# Pairing with a Strand Edge: A Minibinder for PPA1896

An exposed strand edge offers backbone hydrogen bonds that water can satisfy just as well as a partner can, so a binder must align with it while also fitting the greasy and charged side chains nearby. That is the problem posed by this site on the bacterial UPF0336 protein PPA1896. All structures here are generated by a model, and all binding effects are predicted from them rather than measured.

Target sequence: MSISSHDVGRTYPTTDPYLVTAEKIRELATALGDNAPAYRGDDPIAPPTFAMVLASRAWEALFDDEQLDLRLEHMIHTDQSFHWIRPLHEGDEVTAALTITSVRTRGNTDIIGINVSLDHVDGEHLGNATSTLWHTRPEGNA

Starting 65-residue minibinder: PAIVEKDGVIAVLEEDGGEPEPSLKLAMPLAPDFKGSRKEELRRYIKAILKVLHEMFRLAKKKLQ

In silico complex, binder last:
């Protein structure tokens, strides 16, 4: 089977909570080469791109969905945006949930919009990450 | 537009009027040559683009100051 516009609105199970720790914040900031004081010391905040660490855990469900037959090796990532309501702090426990927000098909190529909602375990909405992916099906595959 | 390339990932920062957070245009295959574990390949891709995404965010913040 192949992804189509009928899959718009499909939402995958929420990921297990991710505990944001000062160690992980520091580890990411160091790997990024960013020495900003906000990422270190007492009560550090995470860099905004920490959203990709969290959101990528939700992407796994999309590629594990055998009904969609999305081949990672045929995918192109074309757009990425982040939106934060507030910064993440150490001690935040964050879940991620992916929703397919759009599908447009041109020939053997599907243009797929996804949104990953990032929420605190207490129900507070923290932000989201939106992405556009292009998936090309091999021609002659019937 | 600012262009950043790291570890084979190329990104272009689009400057949108009134938008406070960066929106990033890419053209990056997720796993062009691999047929192994999807989980491992996805993790490798995410690690590769994090540096590019962060640099683009840093550039956007400098421009706003």
């Amino acid at each position: 089977m192949s992804i189509s516009s009928h899959d718009v609105g499909r939402t995958y199970p929420t990921t297990d909570p991710y505990l944001v720790t000062a160690e992980k914040i520091r580890e990411l900031a160091t790997a990024l080469g960013d020495n900003a004081p906000a990422y270190r010391g007492d009560d550090p905040i995470a860099p905004p791109t920490f959203a990709m660490v969290l959101a990528s855990r939700a992407w796994e469900a999309l590629f594990d969905d055998e009904q969609l037959d999305l081949r990672l090796e045929h995918m192109i990532h074309t757009d990425q945006s982040f939106h934060w309501i507030r910064p993440l702090h150490e001690g935040d426990e964050v879940t991620a949930a992916l929703t397919i927000t759009s599908v447009r098909t041109r020939g053997n190529t599907d243009i797929i919009g996804i949104n990953v909602s990032l929420d605190h375990v207490d129900g507070e909405h923290l932000g989201n990450a939106t992405s556009t992916l292009w998936h090309t099906r091999p021609e002659g595959n019937a | 537009p600012a262009i950043v390339e790291k570890d084979g990932v190329i990104a272009v920062l689009e400057e949108d009027g009134g938008e406070p957070e960066p929106s990033l245009k890419l053209a990056m295959p997720l796993a062009p040559d691999f047929k192994g574990s999807r989980k491992e390949e996805l993790r490798r891709y995410i690690k590769a683009i994090l540096k590019v995404l962060h640099e683009m965010f840093r550039l956007a913040k400098k421009k706003l100051q």

Each candidate makes replacements in the working design, the best binder so far, and is compared with it.

## 1. Leu30→Ala/Phe57→Glu

The binder's loop residue Leu30 nestles among target Phe63, Leu72, Met75 and His77, while its helix residue Phe57 rests on target Pro48. Does predicted binding go down after Leu30→Ala/Phe57→Glu?

Yes, sharply, and the working design stays. No reliable bound arrangement emerges. Both replacements remove hydrophobic surface, a likely cause, but their effects cannot be separated.

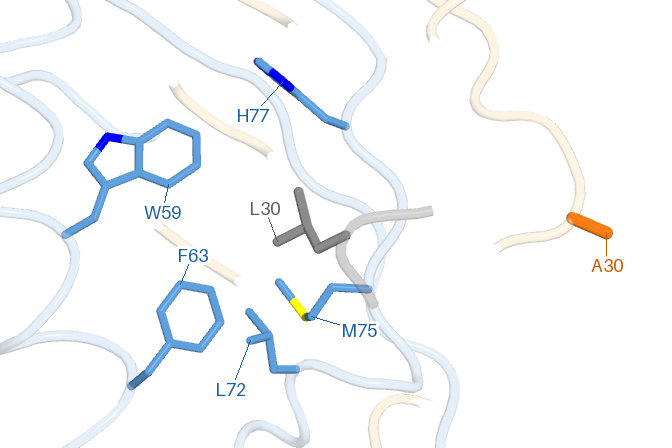
Leu30→Ala laid onto the earlier pose, with the old side chain gray, the new one orange, and target Trp59, Phe63, Leu72, Met75 and His77 blue. Only one of the repeated predictions is pictured each time, with dashes for its possible hydrogen bonds; the text goes by what most predictions agree on, which may be fewer bonds.

## 2. Pro20→Val

Pro20, in the binder's pairing strand, has no lasting target contact. Would Pro20→Val loosen the binder's grip?

No, the predicted grip tightens greatly, and this becomes the working design. Val20 makes no lasting contact either, though elsewhere binder Leu50 gains target Val53 and binder Leu53 gains target Phe82. Valine suits strands better than proline, so the benefit may be indirect.

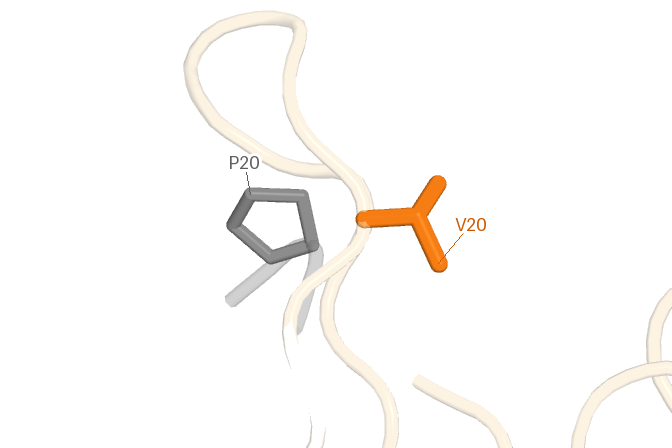
Pro20→Val, with no target residue near enough to draw.

## 3. Phe57→Tyr

The binder's Phe57 lies against target Pro48. Would Phe57→Tyr beat the working design?

Probably not; it is predicted to fall short and is set aside. Tyr57 still meets Pro48, but binder Glu21 loses its hydrogen bond to target His83. The added hydroxyl may bring polarity without finding a partner.

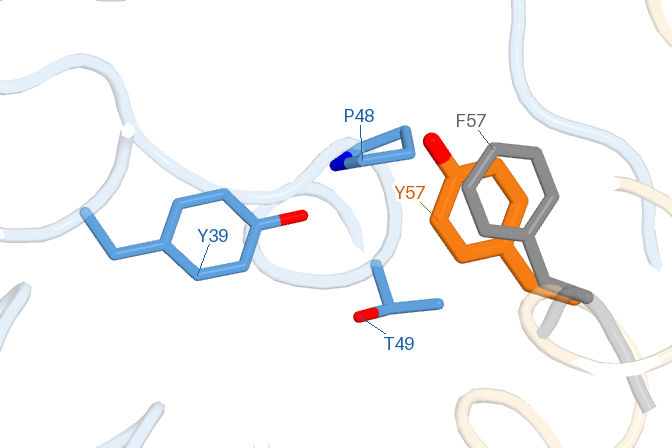
Phe57→Tyr beside target Tyr39, Pro48 and Thr49.

## 4. Pro22→Ser/Phe57→Tyr

The binder's strand residue Pro22 touches target Phe82, and its Phe57 touches target Pro48. After Pro22→Ser/Phe57→Tyr, does computed binding fall?

No, it rises greatly, and both replacements are carried forward. Ser22 forms a backbone hydrogen bond with Phe82, and Tyr57 stays on Pro48. Binder Glu19 also gains target His83, and binder Val20 reaches Pro48. Since Tyr57 alone did worse, serine probably deserves the credit: it has the backbone NH that proline lacks for strand pairing.

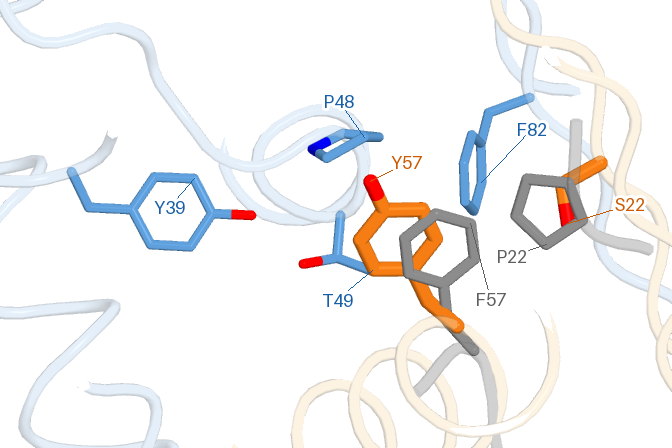
Pro22→Ser/Phe57→Tyr with target Tyr39, Pro48, Thr49 and Phe82.

## 5. Val20→Ala/Leu50→Met

Binder Val20 now touches target Pro48 and pairs with the backbone of target Trp84. On the binder's helix, Leu50 meets target Thr49, Met52 and Val53. Would Val20→Ala/Leu50→Met lose grip?

Yes, the modelled grip loosens, and neither is kept. Ala20 retains the backbone bond but leaves Pro48, Met50 additionally reaches target Leu28 and Leu32, and binder Arg58 loses its salt bridge to target Asp34. Either poorer strand packing or a nudged helix could be responsible.

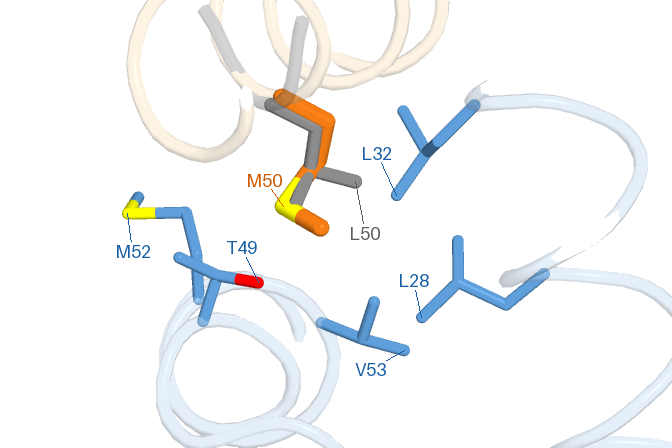
Leu50→Met among target Leu28, Leu32, Thr49, Met52 and Val53.

## 6. Leu53→Ala

The binder's helix residue Leu53 leans on target Met52 and Gln80. If built, would Leu53→Ala outdo the working design?

Probably not; they are predicted to be even, so leucine stays. Ala53 only grazes target Thr49 and Phe82. New packing, binder Leu24 on target Gln80 and binder Leu50 on target Leu28, may compensate.

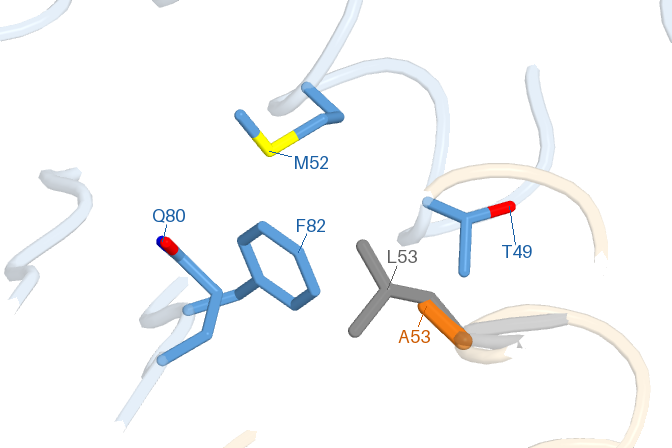
Leu53→Ala with target Thr49, Met52, Gln80 and Phe82.

## 7. Leu26→Phe/Phe34→Gly

In the binder's loop, Leu26 contacts target His77 and Thr78, and Phe34 contacts target Glu73. Does Leu26→Phe/Phe34→Gly lower predicted binding?

No, it stays level, and the pair is not adopted. Phe26 keeps a backbone bond to Thr78 and spreads onto target Asp79 and Gln80, while Gly34 loses contact. A gain and a loss may cancel, or both may be minor.

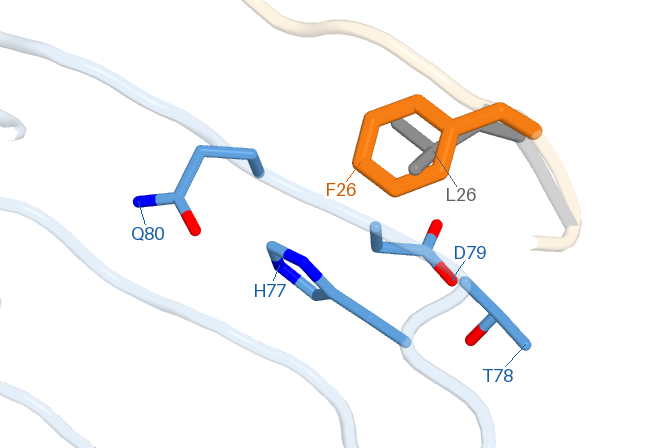
Leu26→Phe along target His77, Thr78, Asp79 and Gln80.

## 8. Ile49→Phe

Ile49, on the binder's helix, touches target His77. Would Ile49→Phe weaken the hold?

No, the expected hold is about the same, and isoleucine stays. The ring adds target Met52 and Gln80, but binder Leu53 loses Gln80, suggesting that packing is merely redistributed.

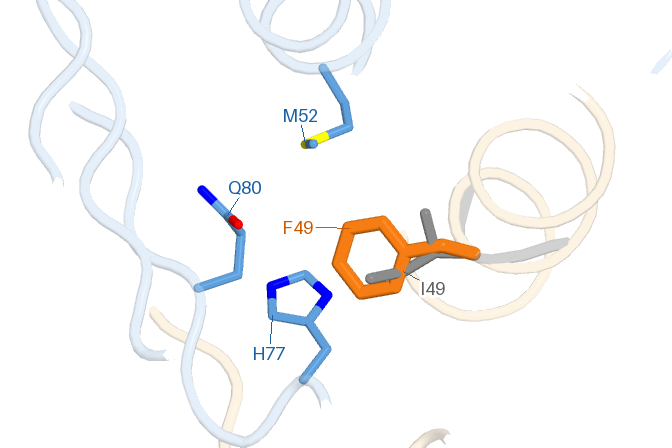
Ile49→Phe near target Met52, His77 and Gln80.

## 9. Ile46→Tyr

The binder's helix residue Ile46 sits against target Ser56. Would Ile46→Tyr bind better than the working design?

Probably not; the prediction is a tie, and nothing is carried forward. Tyr46 extends to target Met52 and Trp59, while binder Leu42 gives up Trp59, perhaps an even trade.

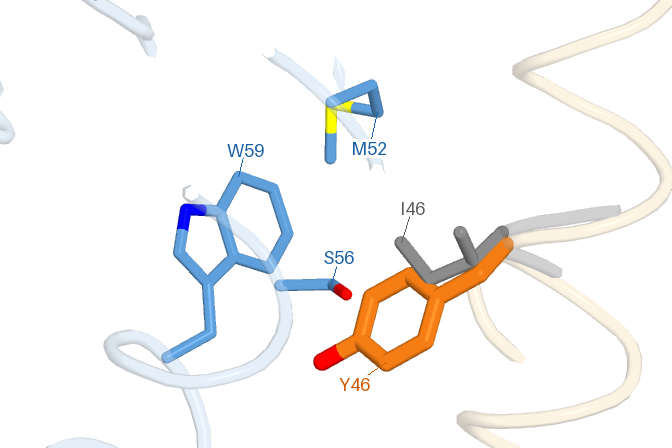
Ile46→Tyr with target Met52, Ser56 and Trp59.

## 10. Leu26→Phe/Ile49→Phe

Binder Leu26 and Ile49 both touch target His77, and Leu26 also meets target Thr78. Does computed binding drop with Leu26→Phe/Ile49→Phe?

No, it holds level, and the working design stands. Both rings reach target Gln80, but binder Leu30 slips off target Ile76 and His77. Extra bulk here seems to displace existing packing.

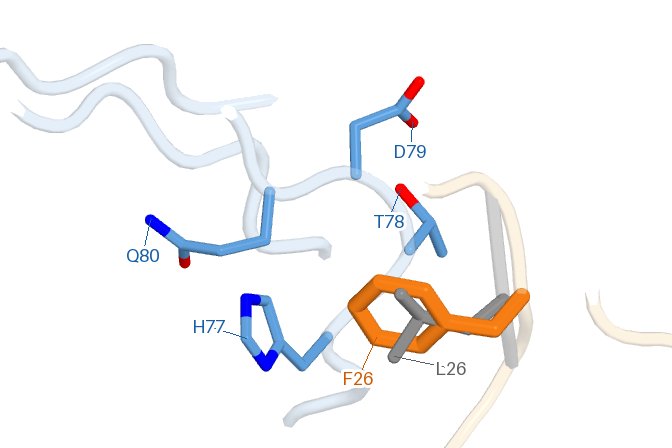
Leu26→Phe beside target His77, Thr78, Asp79 and Gln80.

## 11. Val20→Leu

Binder Val20 rests on target Pro48 and bonds to the backbone of target Trp84. Would Val20→Leu cost any grip?

No, the predicted grip is much the same, and valine remains. Leu20 keeps these contacts and also presses against Trp84. Valine apparently supplies enough hydrophobic surface already.

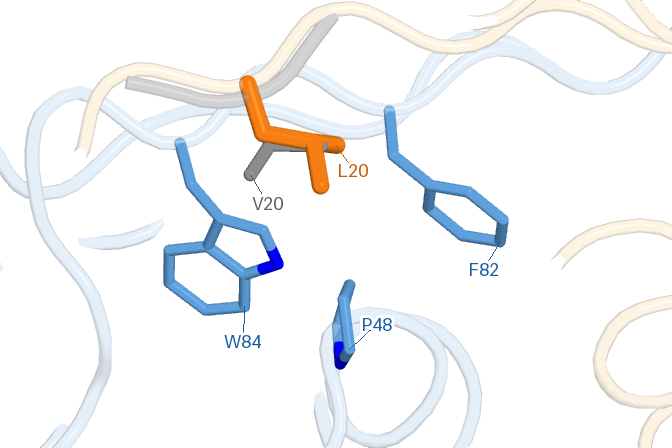
Val20→Leu with target Pro48, Phe82 and Trp84.

## 12. Lys25→Arg/Leu26→Asp

At the end of the binder's strand, Lys25 forms a salt bridge with target Asp79, and neighbouring Leu26 lies on target His77 and Thr78. Would Lys25→Arg/Leu26→Asp beat the working design?

Probably not; it is predicted to fall far short and is dropped. Neither new residue holds a contact, and backbone pairing with target Phe82 and Trp84 disappears. Aspartate may be costly to bury and repelled by Asp79, although arginine's share is unknown.

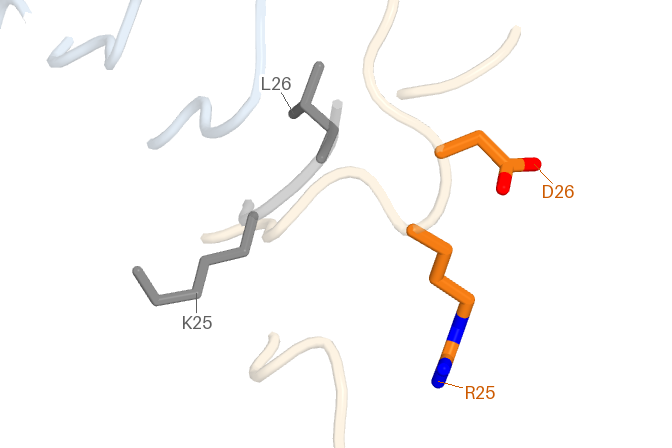
Lys25→Arg/Leu26→Asp, with the old binder laid onto the new pose and no target residue near enough to draw.

## 13. Ala31→Ile

The binder's loop residue Ala31 touches target Leu72. Does predicted binding decline after Ala31→Ile?

Yes, steeply, so alanine stays. Ile31 still touches Leu72, but binder Leu30 no longer does. The branched side chain may crowd the loop, though this small contact change hardly explains so large a drop.

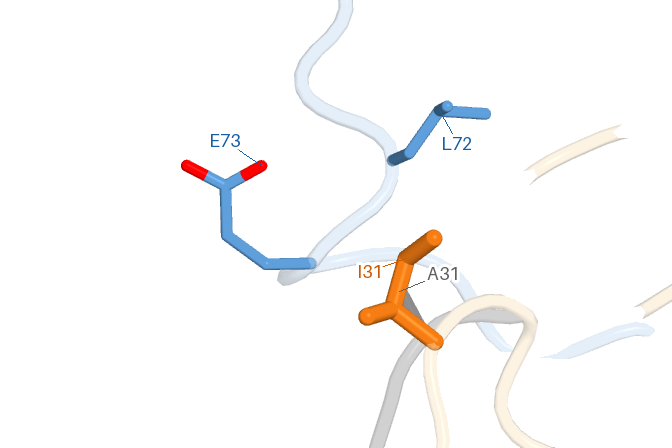
Ala31→Ile next to target Leu72 and Glu73.

## 14. Ser23→Ala

Ser23, in the binder's strand, only brushes target Gln80 and Ser81. Would Ser23→Ala slacken the grip?

No, the modelled grip is essentially unchanged, and serine stays. Alanine is just as marginal, suggesting that the hydroxyl contributes little.

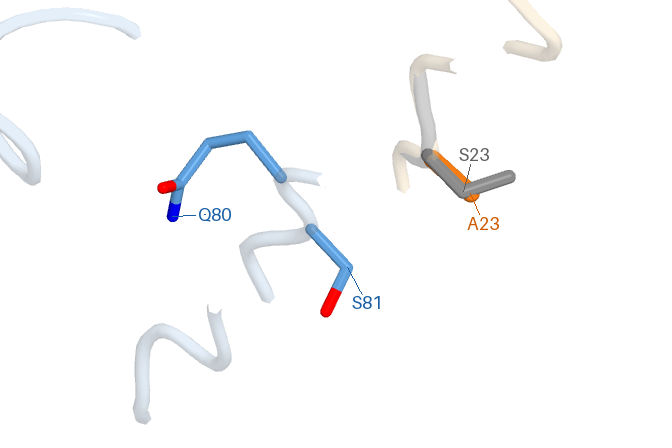
Ser23→Ala opposite target Gln80 and Ser81.

## 15. Ser23→Thr

With binder Ser23 still skimming target Gln80 and Ser81, would Ser23→Thr overtake the working design?

Probably not; they are computed to be even, and threonine is not kept. Although it generally favors strands, it gains no contact, so this position seems indifferent among small side chains.

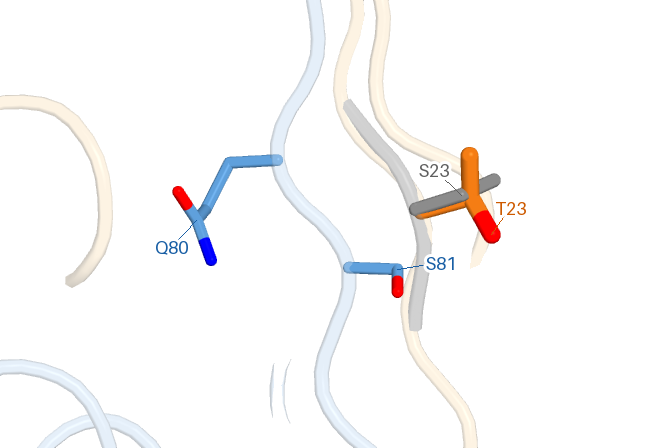
Ser23→Thr opposite target Gln80 and Ser81.

## 16. Phe34→His

The binder's loop residue Phe34 lies against target Glu73. Does Phe34→His reduce expected binding?

No, it stays level, and phenylalanine remains. His34 keeps that contact, and binder Arg38 adds packing against target Asp64. This probably peripheral position accepts a more polar ring.

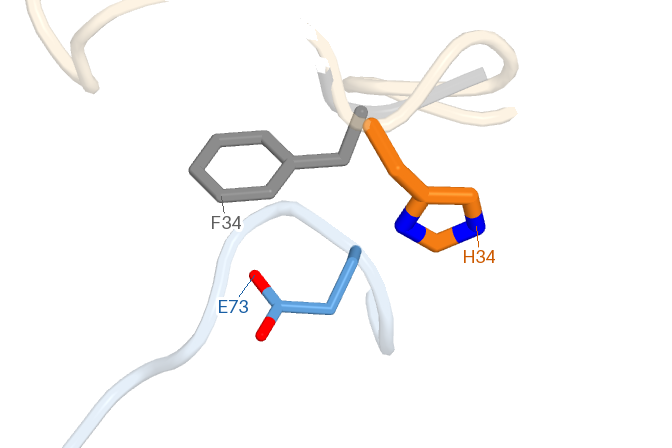
Phe34→His beside target Glu73.

## 17. Leu30→Gln

Binder Leu30 fits among target Phe63, Leu72, Met75, Ile76 and His77, with a backbone bond to Met75. Would Leu30→Gln lose grip on the target?

Yes, the predicted grip loosens drastically, and leucine stays. Gln30 finds no stable contact, and backbone bonds to target Gln80 and Trp84 vanish. A polar amide probably suits this greasy pocket poorly, unsettling the whole pose.

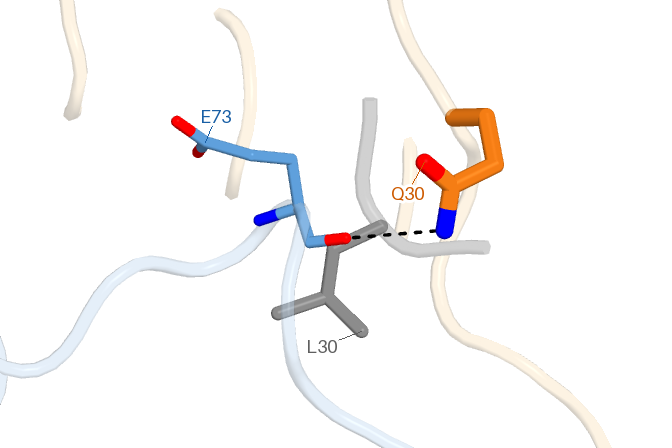
Leu30→Gln near target Glu73, with the old binder laid onto the new pose.

## The best design and what the target favors

Candidate 4 is the best overall. It carries Pro20→Val/Pro22→Ser/Phe57→Tyr and is predicted to bind far better than the start, with a confidently modelled interface.

Final sequence: PAIVEKDGVIAVLEEDGGEVESSLKLAMPLAPDFKGSRKEELRRYIKAILKVLHEMYRLAKKKLQ

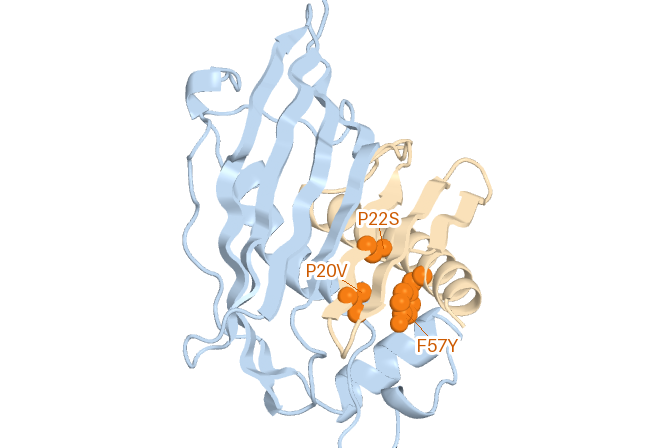
The final complex, with the target pale blue, the binder pale orange, and side chains that differ from the start as orange spheres.

The predictions favor continuous backbone pairing, from binder Val20, Ser22 and Leu24 through Leu26, Met28 and Leu30, along the target edge between Trp84 and Met75. On the binder, they favor valine or leucine at 20, a hydrophobic residue at 26, leucine anchoring position 30 and a small neighbour at 31.

The binder's helix completes the modelled interface. Its Leu42, Ile46 and Leu50 cover the target surface around Trp59, Ser56 and Met52, its Tyr45 hydrogen-bonds to target His77, and its His54 and Arg58 engage target Asp34. An aromatic ring at binder position 57 covers target Pro48, with phenylalanine ahead of tyrosine when compared alone.

Extra bulk at binder positions 26, 46 and 49 brings no predicted gain, while 23, 34 and 53 tolerate the replacements tried. The predictions argue against proline at 20 or 22, a polar residue at 30, bulk at 31 and, less certainly, negative charge at 26 or 57.